User: I have an antibody Fv and its target, a DUF3343 domain-containing protein from Lachnospiraceae.

Target: MHQMDYYYILAFENTRDAMTALSLSREQIRALIMPIPSDISSGCGLALRFPDSTEEQILSFCQKLDFPCTLYKMVTAKVNGRRAVTKLFQQQHS

Starting Fv: VH: QVQLVESGGGVVQPGRSLRLSCAASGFTFSDYTMHWVRQTPDRGLEWVAIIWHTGNVTFYADSVKGRFTISRDNYKNTLYLQMNSLRAEDTAVYFCARGRDTDYGAYVLDYWGQGTLVTVSS VL: DIQMTQSPSTLSASVGDRVTITCRASQSVFIDLAWYQQKPGKAPKLLIYKASTLQTGVPSRFSGSGSGTEFTLTISGLQPDDFVTYYCLQYSLPYTFGQGTKVEIK

Here is the predicted structure of the unmutated complex.
């Protein structure tokens, strides 16, 4: 059991796209649906977290999606109640 | 000694509304997701809805979306289900269940109440 | 939505028998699968979560295995109280249950 220093969070514009991504992930990668962390601004209150995969595997999955989404890397440690967030990938396709 | 006690079940006509309550005790209510699950003899167990810890995020089964509203009051340790536009197929025993986090985002239903019967008939 | 199919629907056995119940998912649920026992007139009781982890307080004669799309619950040495109904649950949203397996005394 690894103690991860990062969370990988995929954010969406709407719930339908989040659920579609969850369905597609089942063929490839374990994904958990969760409320979007307050550290991340998005149009949808639900996000996917990828607990068991490498950054490369997660990016490979995200690149297959054909609707808007943004992948964030979030440091697990909090500083002043907030976690540092880096944008790794953004899909603009419509 | 986790306890979940549902109330508010009864007989109602189609198209009417009913509100279920679930009183929780024996644990820190705000640390858990809460769920409604219903059961009929012929269709078995059907998950209905989830509400996350703070109550700001919810998700529903397609069969009830737009008609049912799940809510929670973390001060009163109470879960609710507002059921509007009731249909005959909503007739079931309704259970509240506690969601325990098994892997930061995977919530297993570890404790259930004994259920309350809702009958929707003319 | 993921369909969960249990087999068999009904199982006849004797006290002391070893029985196996299978649950098949229409899509991978990885390890996010639970097993429940339900006695008549009672709420379901959690037996197994994460496919193979025994819930605290559950007797060790219950065990679970599997991942992905195929899962089993095994009861080694059936006791009189075990002749009840068992359900699997996949707990990746939206949650879905198997249709149940009734274990009956032979």
């Amino acid at each position: 059991m690894h103690q991860m220093d990062y969370y990988y969070i995929l954010a969406f514009e709407n719930t339908r796209d989040a659920m579609t991504a969850l369905s597609l992930s089942r063929e490839q990668i374990r994904a958990l649906i969760m409320p979007i962390p307050s550290d991340i601004s998005s149009g949808c209150g639900l996000a996917l977290r990828f607990p068991d995969s490498t950054e490369e595997q997660i990016l490979s999955f995200c690149q297959k999606l054909d609707f808007p989404c943004t992948l964030y890397k979030m440091v697990t440690a909090k500083v002043n109640g907030r976690r540092a967030v880096t944008k790794l990938f953004q899909q603009q396709h419509s | 000694q986790v306890q979940l006690v549902e109330s508010g079940g009864g007989v109602v006509q189609p198209g009417r509304s009913l509100r279920l309550s679930c009183a929780a005790s024996g644990f820190t209510f705000s640390d858990y997701t809460m769920h409604w699950v219903r059961q009929t003899p012929d269709r078995g167990l059907e998950w209905v809805a989830i509400i996350w810890h703070t109550g700001n995020v919810t998700f529903y089964a397609d069969s009830v979306k737009g008609r049912f509203t799940i809510s929670r009051d973390n001060y009163k340790n109470t879960l609710y289900l507002q059921m509007n536009s009731l249909r005959a197929e909503d007739t079931a025993v309704y259970f509240c269940a506690r969601g325990r986090d098994t892997d930061y985002g995977a919530y297993v239903l570890d404790y259930w109440g004994q259920g309350t019967l809702v009958t929707v008939s003319s | 939505d993921i369909q969960m199919t249990q087999s068999p629907s009904t199982l006849s056995a004797s006290v002391g028998d070893r029985v196996t119940i299978t649950c098949r998912a229409s899509q991978s649920v990885f390890i996010d699968l639970a097993w429940y026992q339900q006695k008549p007139g009672k709420a379901p009781k959690l037996l197994i979560y994460k496919a193979s982890t025994l819930q605290t307080g559950v007797p060790s004669r219950f065990s679970g295995s599997g991942s992905g799309t195929e899962f089993t619950l095994t009861i080694s040495g059936l006791q009189p109280d075990d002749f009840v109904t068992y359900y699997c649950l996949q707990y990746s949203l939206p949650y879905t249950f198997g249709q149940g397996t009734k274990v009956e005394i032979k």

How does it sit?

Model: Structures and outcomes here are all computed, with binding judged from predicted interfaces rather than measured. H: and L: mark the antibody's chains, each numbered sequentially; unprefixed residues are the target's.

In CDR-H2, H:Trp52 and H:Val57 cover Pro35 and Leu46, while H:Phe59 meets helical Thr15 and Met19. CDR-H3 lies against the target's strands, with H:Tyr104 on Tyr7, Met34 and Arg49. The light chain surrounds Arg26, and both H:Asp103 and L:Asp32 form salt bridges with Arg30.

User: What does H:Y104D+L:S92D do?

Model: It is predicted to bind more weakly, so the parent stays. In CDR-L3, L:Asp92 turns a hydrogen bond to Arg26 into a salt bridge. H:Asp104 gives up the tyrosine's packing and backbone bond to Arg49, and pairs with Arg30 in place of H:Asp103. The new charges apparently don't repay those losses.

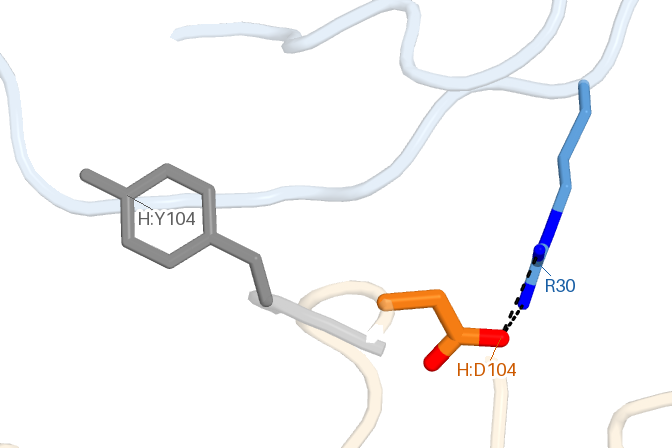
H:Y104D near Arg30, old binder overlaid on the new pose, with the old side chain gray, the new orange and target residues blue. In every panel, a dashed line is a polar contact in that particular model; a bond that most other predictions lack is treated as absent in the text.

User: And L:D32W+L:L93I?

Model: Predicted affinity is about unchanged, and neither edit is kept. L:Trp32 exchanges its salt bridge for contact with Leu32 and Pro51. L:Ile93 still touches Ile33 but loses a backbone bond to Arg26. The pose shifts and H:Asp103 also releases Arg30, so added hydrophobic contact may be compensating.

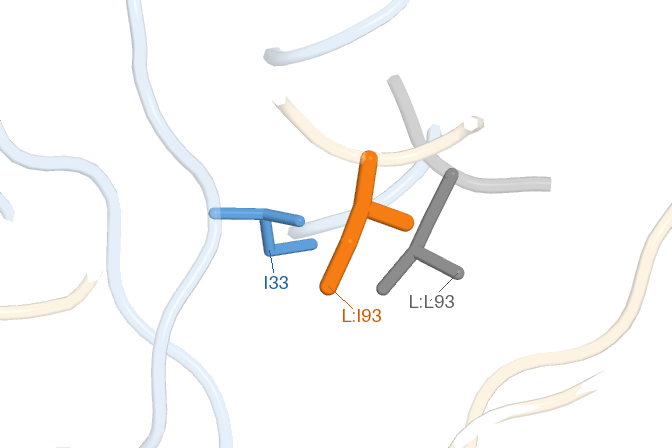
L:L93I beside Ile33.

User: What about H:G105L?

Model: It ranks far worse. The glycine only grazes Leu32 and Ile33. Leucine reaches Met34, but H:Asp103 loses its salt bridge and H:Tyr104 its packing against Arg49. Bulk here probably disturbs the neighbouring CDR-H3 residues.

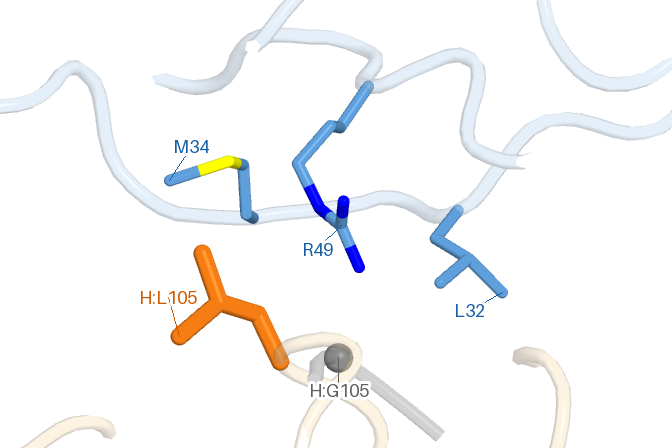
H:G105L with Leu32, Met34 and Arg49.

User: And H:G105L+L:S92N?

Model: This comes out behind the parent in the prediction, though by less. In a shifted pose, H:Leu105 meets Tyr7 and Met34, and L:Asn92 trades the Arg26 hydrogen bond for contact with Leu32. The same CDR-H3 contacts disappear, again suggesting that leucine fits poorly.

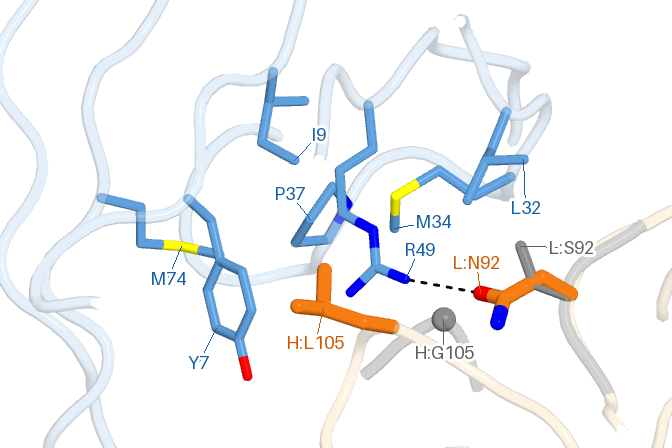
H:G105L+L:S92N near Tyr7, Leu32 and Met34, old binder overlaid on the new pose.

User: How does H:V57I+L:D32S fare?

Model: Its predicted affinity is lower. The longer H:Ile57 adds Gly45 to its contacts, but the pose moves and H:Trp52 leaves Leu46. L:Ser32 offers Arg30 only a hydrogen bond, and H:Asp103's salt bridge goes too. Either edit could be responsible.

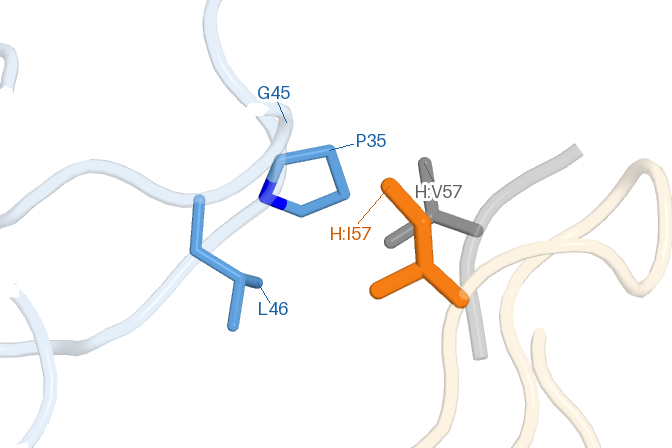
H:V57I with Pro35, Gly45 and Leu46.

User: What happens with H:Y104L+L:D32N?

Model: It is predicted to bind much more weakly. The edits remove the ring lying against Arg49 and a charge facing Arg30. No reliable pose emerges, so the contacts can't show which matters.

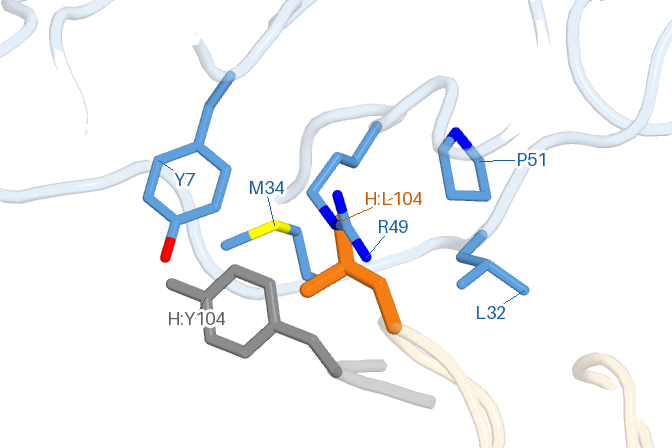
H:Y104L near Tyr7, Met34 and Arg49, overlaid on the parent's pose.

User: And H:Y104A+L:S28V?

Model: It ranks level with the parent, which stays. H:Ala104 drops the tyrosine's contacts and touches Pro51, while L:Val28, like the serine, only brushes Arg26. H:Trp52 gains Ile33. Despite its broad footprint, the tyrosine seems replaceable.

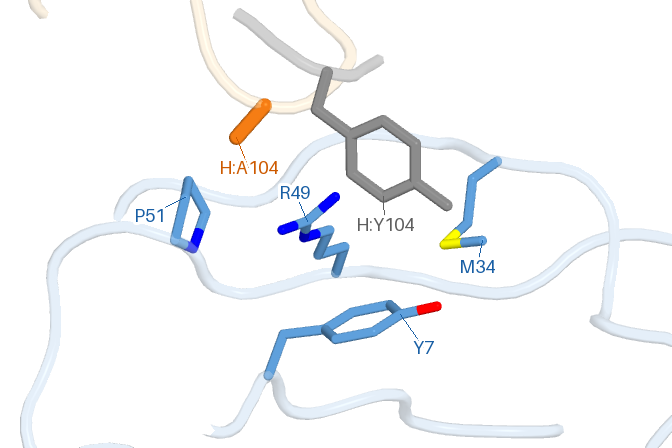
H:Y104A with Tyr7, Met34, Arg49 and Pro51.

User: What about H:D103Q+L:S28E?

Model: This variant ranks worse. L:Glu28 rests against Arg26 without forming a salt bridge. Neutral H:Gln103 removes a possible repulsion from Asp52 but loses the Arg30 salt bridge, and both CDR-H3 backbone bonds to Arg49 go. The acid may be worth more than the repulsion costs.

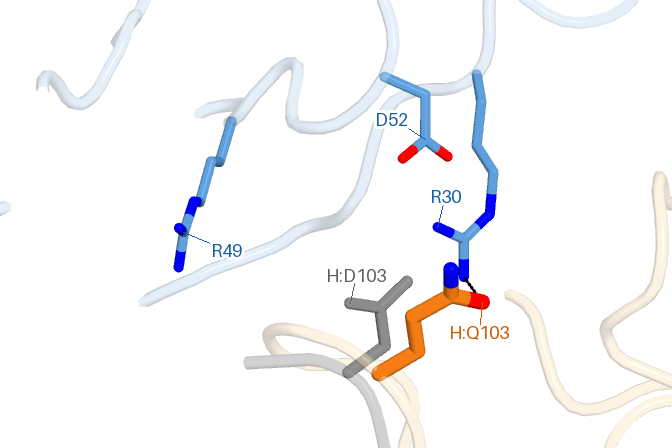
H:D103Q with Arg30, Arg49 and Asp52.

User: What does L:S92W do?

Model: Predicted affinity is far lower, and the complex can't be placed with confidence. The small serine hydrogen-bonds to Arg26; tryptophan removes that hydroxyl and probably needs more room than the site offers.

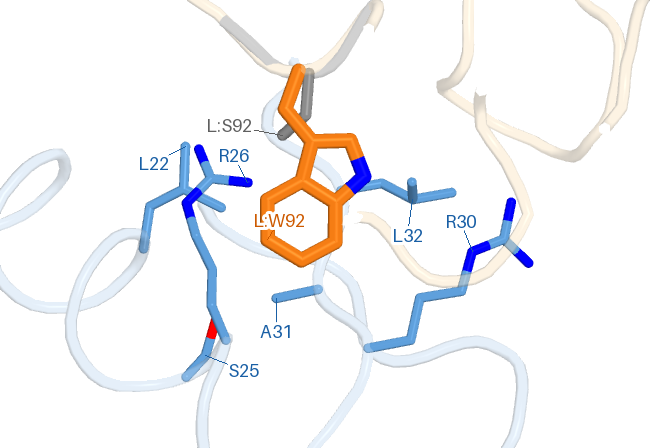
L:S92W near Leu22, Arg26 and Leu32, overlaid on the parent's pose.

User: And L:S28N+L:F30W?

Model: It is predicted to bind more tightly and becomes the parent. In CDR-L1, phenylalanine touches Arg26, Ile29 and Arg30; the broader tryptophan spans Gln28, Ile29 and Arg30. L:Asn28 remains at the fringe of Arg26, and H:Trp52 picks up Ile33. The larger ring is a plausible cause, though its effect isn't isolated.

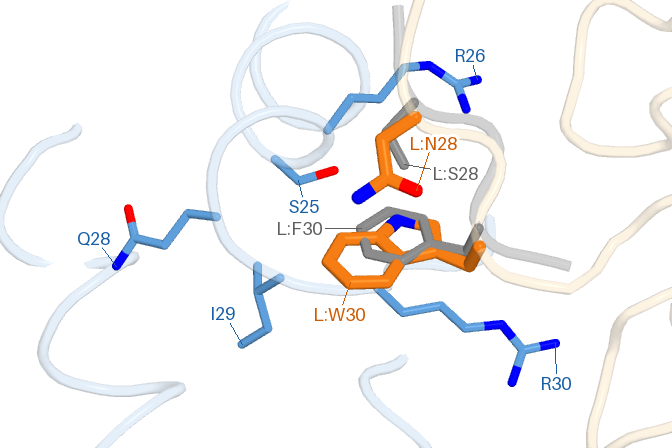
L:S28N+L:F30W along Arg26, Gln28, Ile29 and Arg30.

User: How about L:Q27D?

Model: It comes out ahead in the prediction and is carried forward. Like the glutamine, L:Asp27 lies against Arg26, with no salt bridge. Neighbouring L:Asn28 now bonds to Arg26 through the backbone, while L:Leu93 loses its own such bond. The shorter, acidic side chain may help CDR-L1 settle around the arginine.

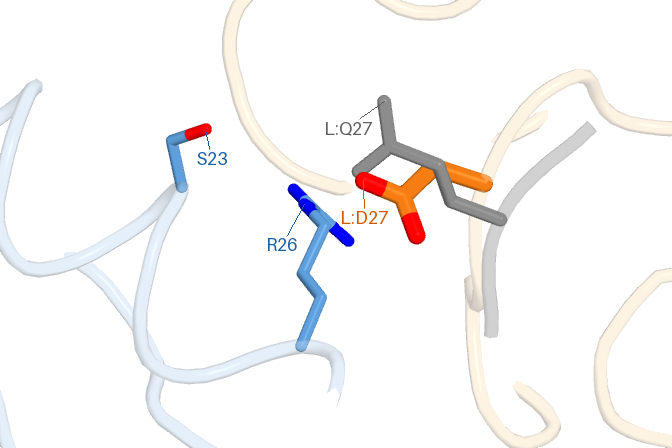
L:Q27D with Ser23 and Arg26.

User: What about L:N28S+L:D32E?

Model: It ranks far worse than the new parent. L:Glu32 keeps the Arg30 salt bridge and adds Leu32, but L:Ser28 surrenders the asparagine's hydrogen bonds and packing at Arg26. That loss may outweigh even a new salt bridge between H:Asp103 and Arg49.

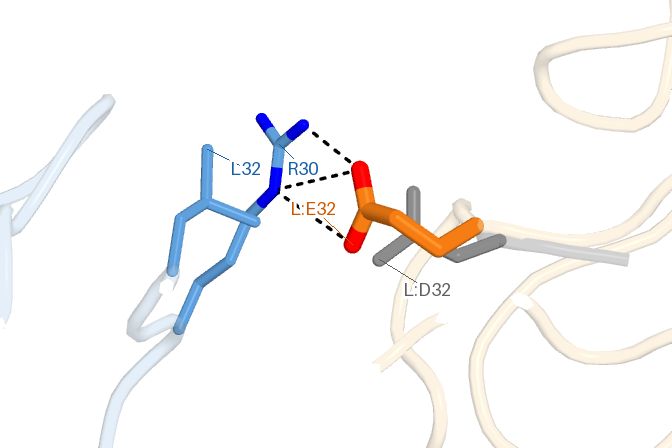
L:D32E with Arg30 and Leu32.

User: And H:Y104I+L:D32E?

Model: The prediction shows no real change, so the parent stands. Its tyrosine touches Met1, His2, Arg49 and Pro51; isoleucine instead meets Tyr7, Met34 and Arg49, preserving the backbone bond to Arg49. L:Glu32 again pairs with Arg30. Glutamate can thus be tolerated, which points toward losing L:Asn28 as the previous variant's problem.

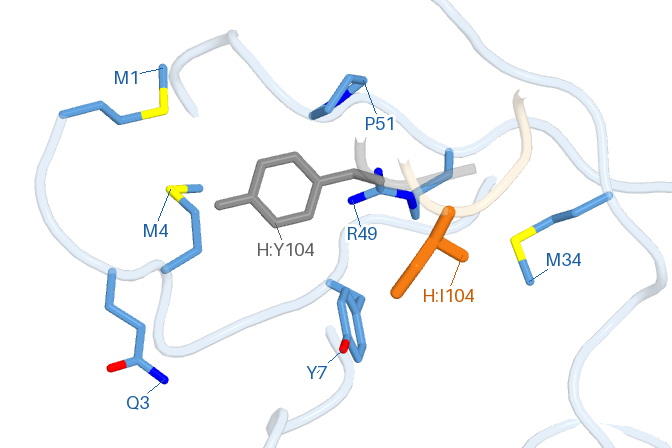
H:Y104I with Met1, Tyr7, Met34, Arg49 and Pro51.

User: What does H:T102I+H:D103E do?

Model: Predicted affinity is much higher, and this becomes the parent. H:Thr102 only skims Met1, and isoleucine makes no lasting target contact. H:Glu103 keeps the Arg30 salt bridge, adding contact with Leu32 and a backbone bond to Arg49, though Asp52 remains close. H:Tyr104 returns to Tyr7 and Met34. The longer acid may fit better, but isoleucine could also be shaping the loop.

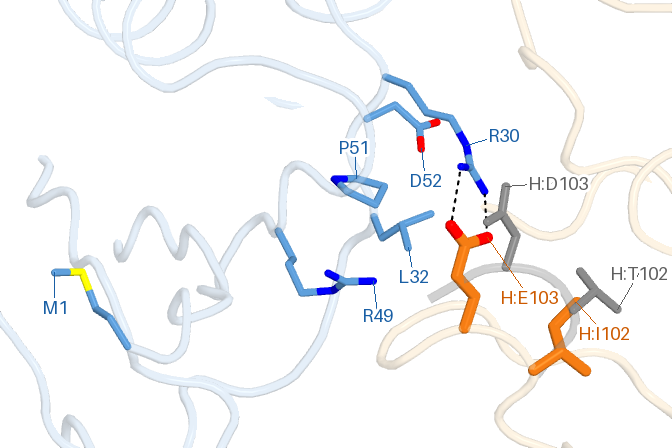
H:T102I+H:D103E with Met1, Arg30, Leu32, Arg49 and Asp52.

User: And L:W30D+L:D32E?

Model: It falls far behind in the prediction, with no dependable pose. Aspartate removes the ring covering Arg26 through Arg30. Since L:Glu32 is tolerated in another pairing, the missing ring is the likelier cause, even with arginines nearby to attract an acid.

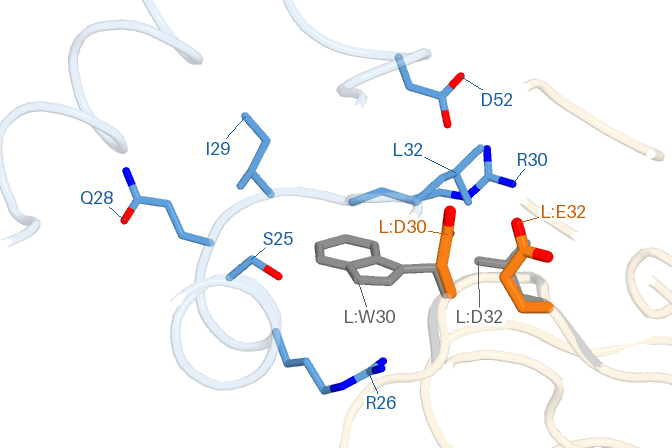
L:W30D+L:D32E near Arg26, Ile29 and Arg30, overlaid on the parent's pose.

User: How does H:W52V+L:L93K fare?

Model: It is predicted to bind far more weakly, and its pose is uncertain. Valine shrinks the side chain covering Pro35 and Leu46, while lysine puts a charge where leucine meets Met19 and Ile33. Either could spoil hydrophobic packing.

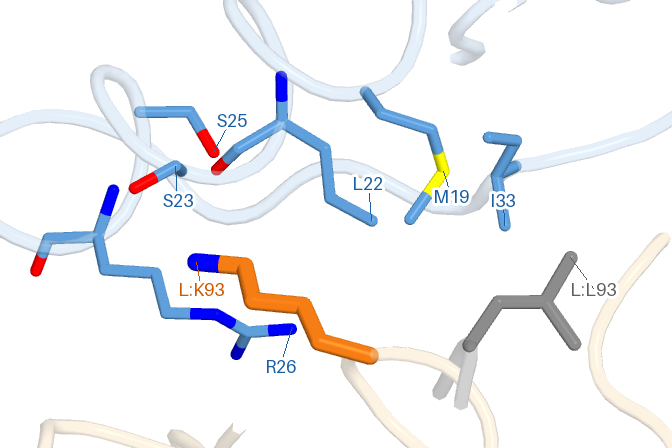
L:L93K near Met19, Arg26 and Ile33, overlaid on the parent's pose.

User: Which design is best overall, and what does this target want?

Model: The best carries H:T102I+H:D103E+L:Q27D+L:S28N+L:F30W. It ranks far better than the start, with a confidently predicted interface.

Final Fv: VH: QVQLVESGGGVVQPGRSLRLSCAASGFTFSDYTMHWVRQTPDRGLEWVAIIWHTGNVTFYADSVKGRFTISRDNYKNTLYLQMNSLRAEDTAVYFCARGRDIEYGAYVLDYWGQGTLVTVSS VL: DIQMTQSPSTLSASVGDRVTITCRASDNVWIDLAWYQQKPGKAPKLLIYKASTLQTGVPSRFSGSGSGTEFTLTISGLQPDDFVTYYCLQYSLPYTFGQGTKVEIK

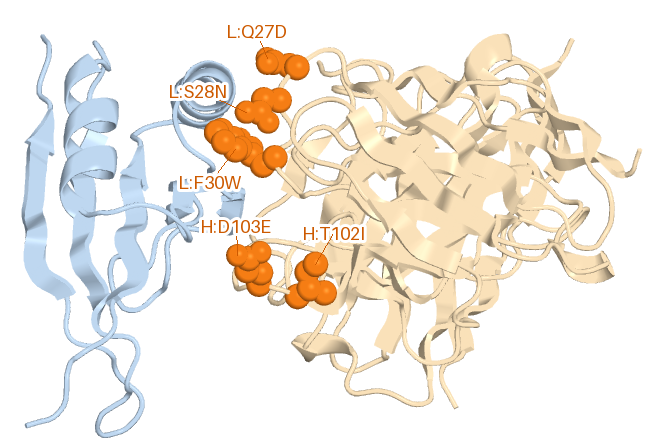
The final complex, target pale blue and binder pale orange, with changed side chains as orange spheres.

The predictions favor surrounding the two arginines. Around Arg26, they prefer L:Asp27, a hydrogen-bonding L:Asn28 and a small L:Ser92. At Arg30, they favor the broad ring of L:Trp30 and a long acid, H:Glu103, which arrives together with H:Ile102. L:Asp32 supplies another salt bridge, though some replacements are tolerated.

Hydrophobic side chains carry the rest: H:Trp52 and H:Val57 over Pro35 and Leu46, H:Phe59 at Met19, and L:Leu93 at Met19 and Ile33. H:Tyr104 covers Tyr7, Met34 and Arg49 but appears more negotiable.

The predictions argue against bulk at H:Gly105 or L:Ser92 and, less directly because those edits come in pairs, against neutralizing position H:103, shrinking H:Trp52, or swapping hydrophobic contacts for charges.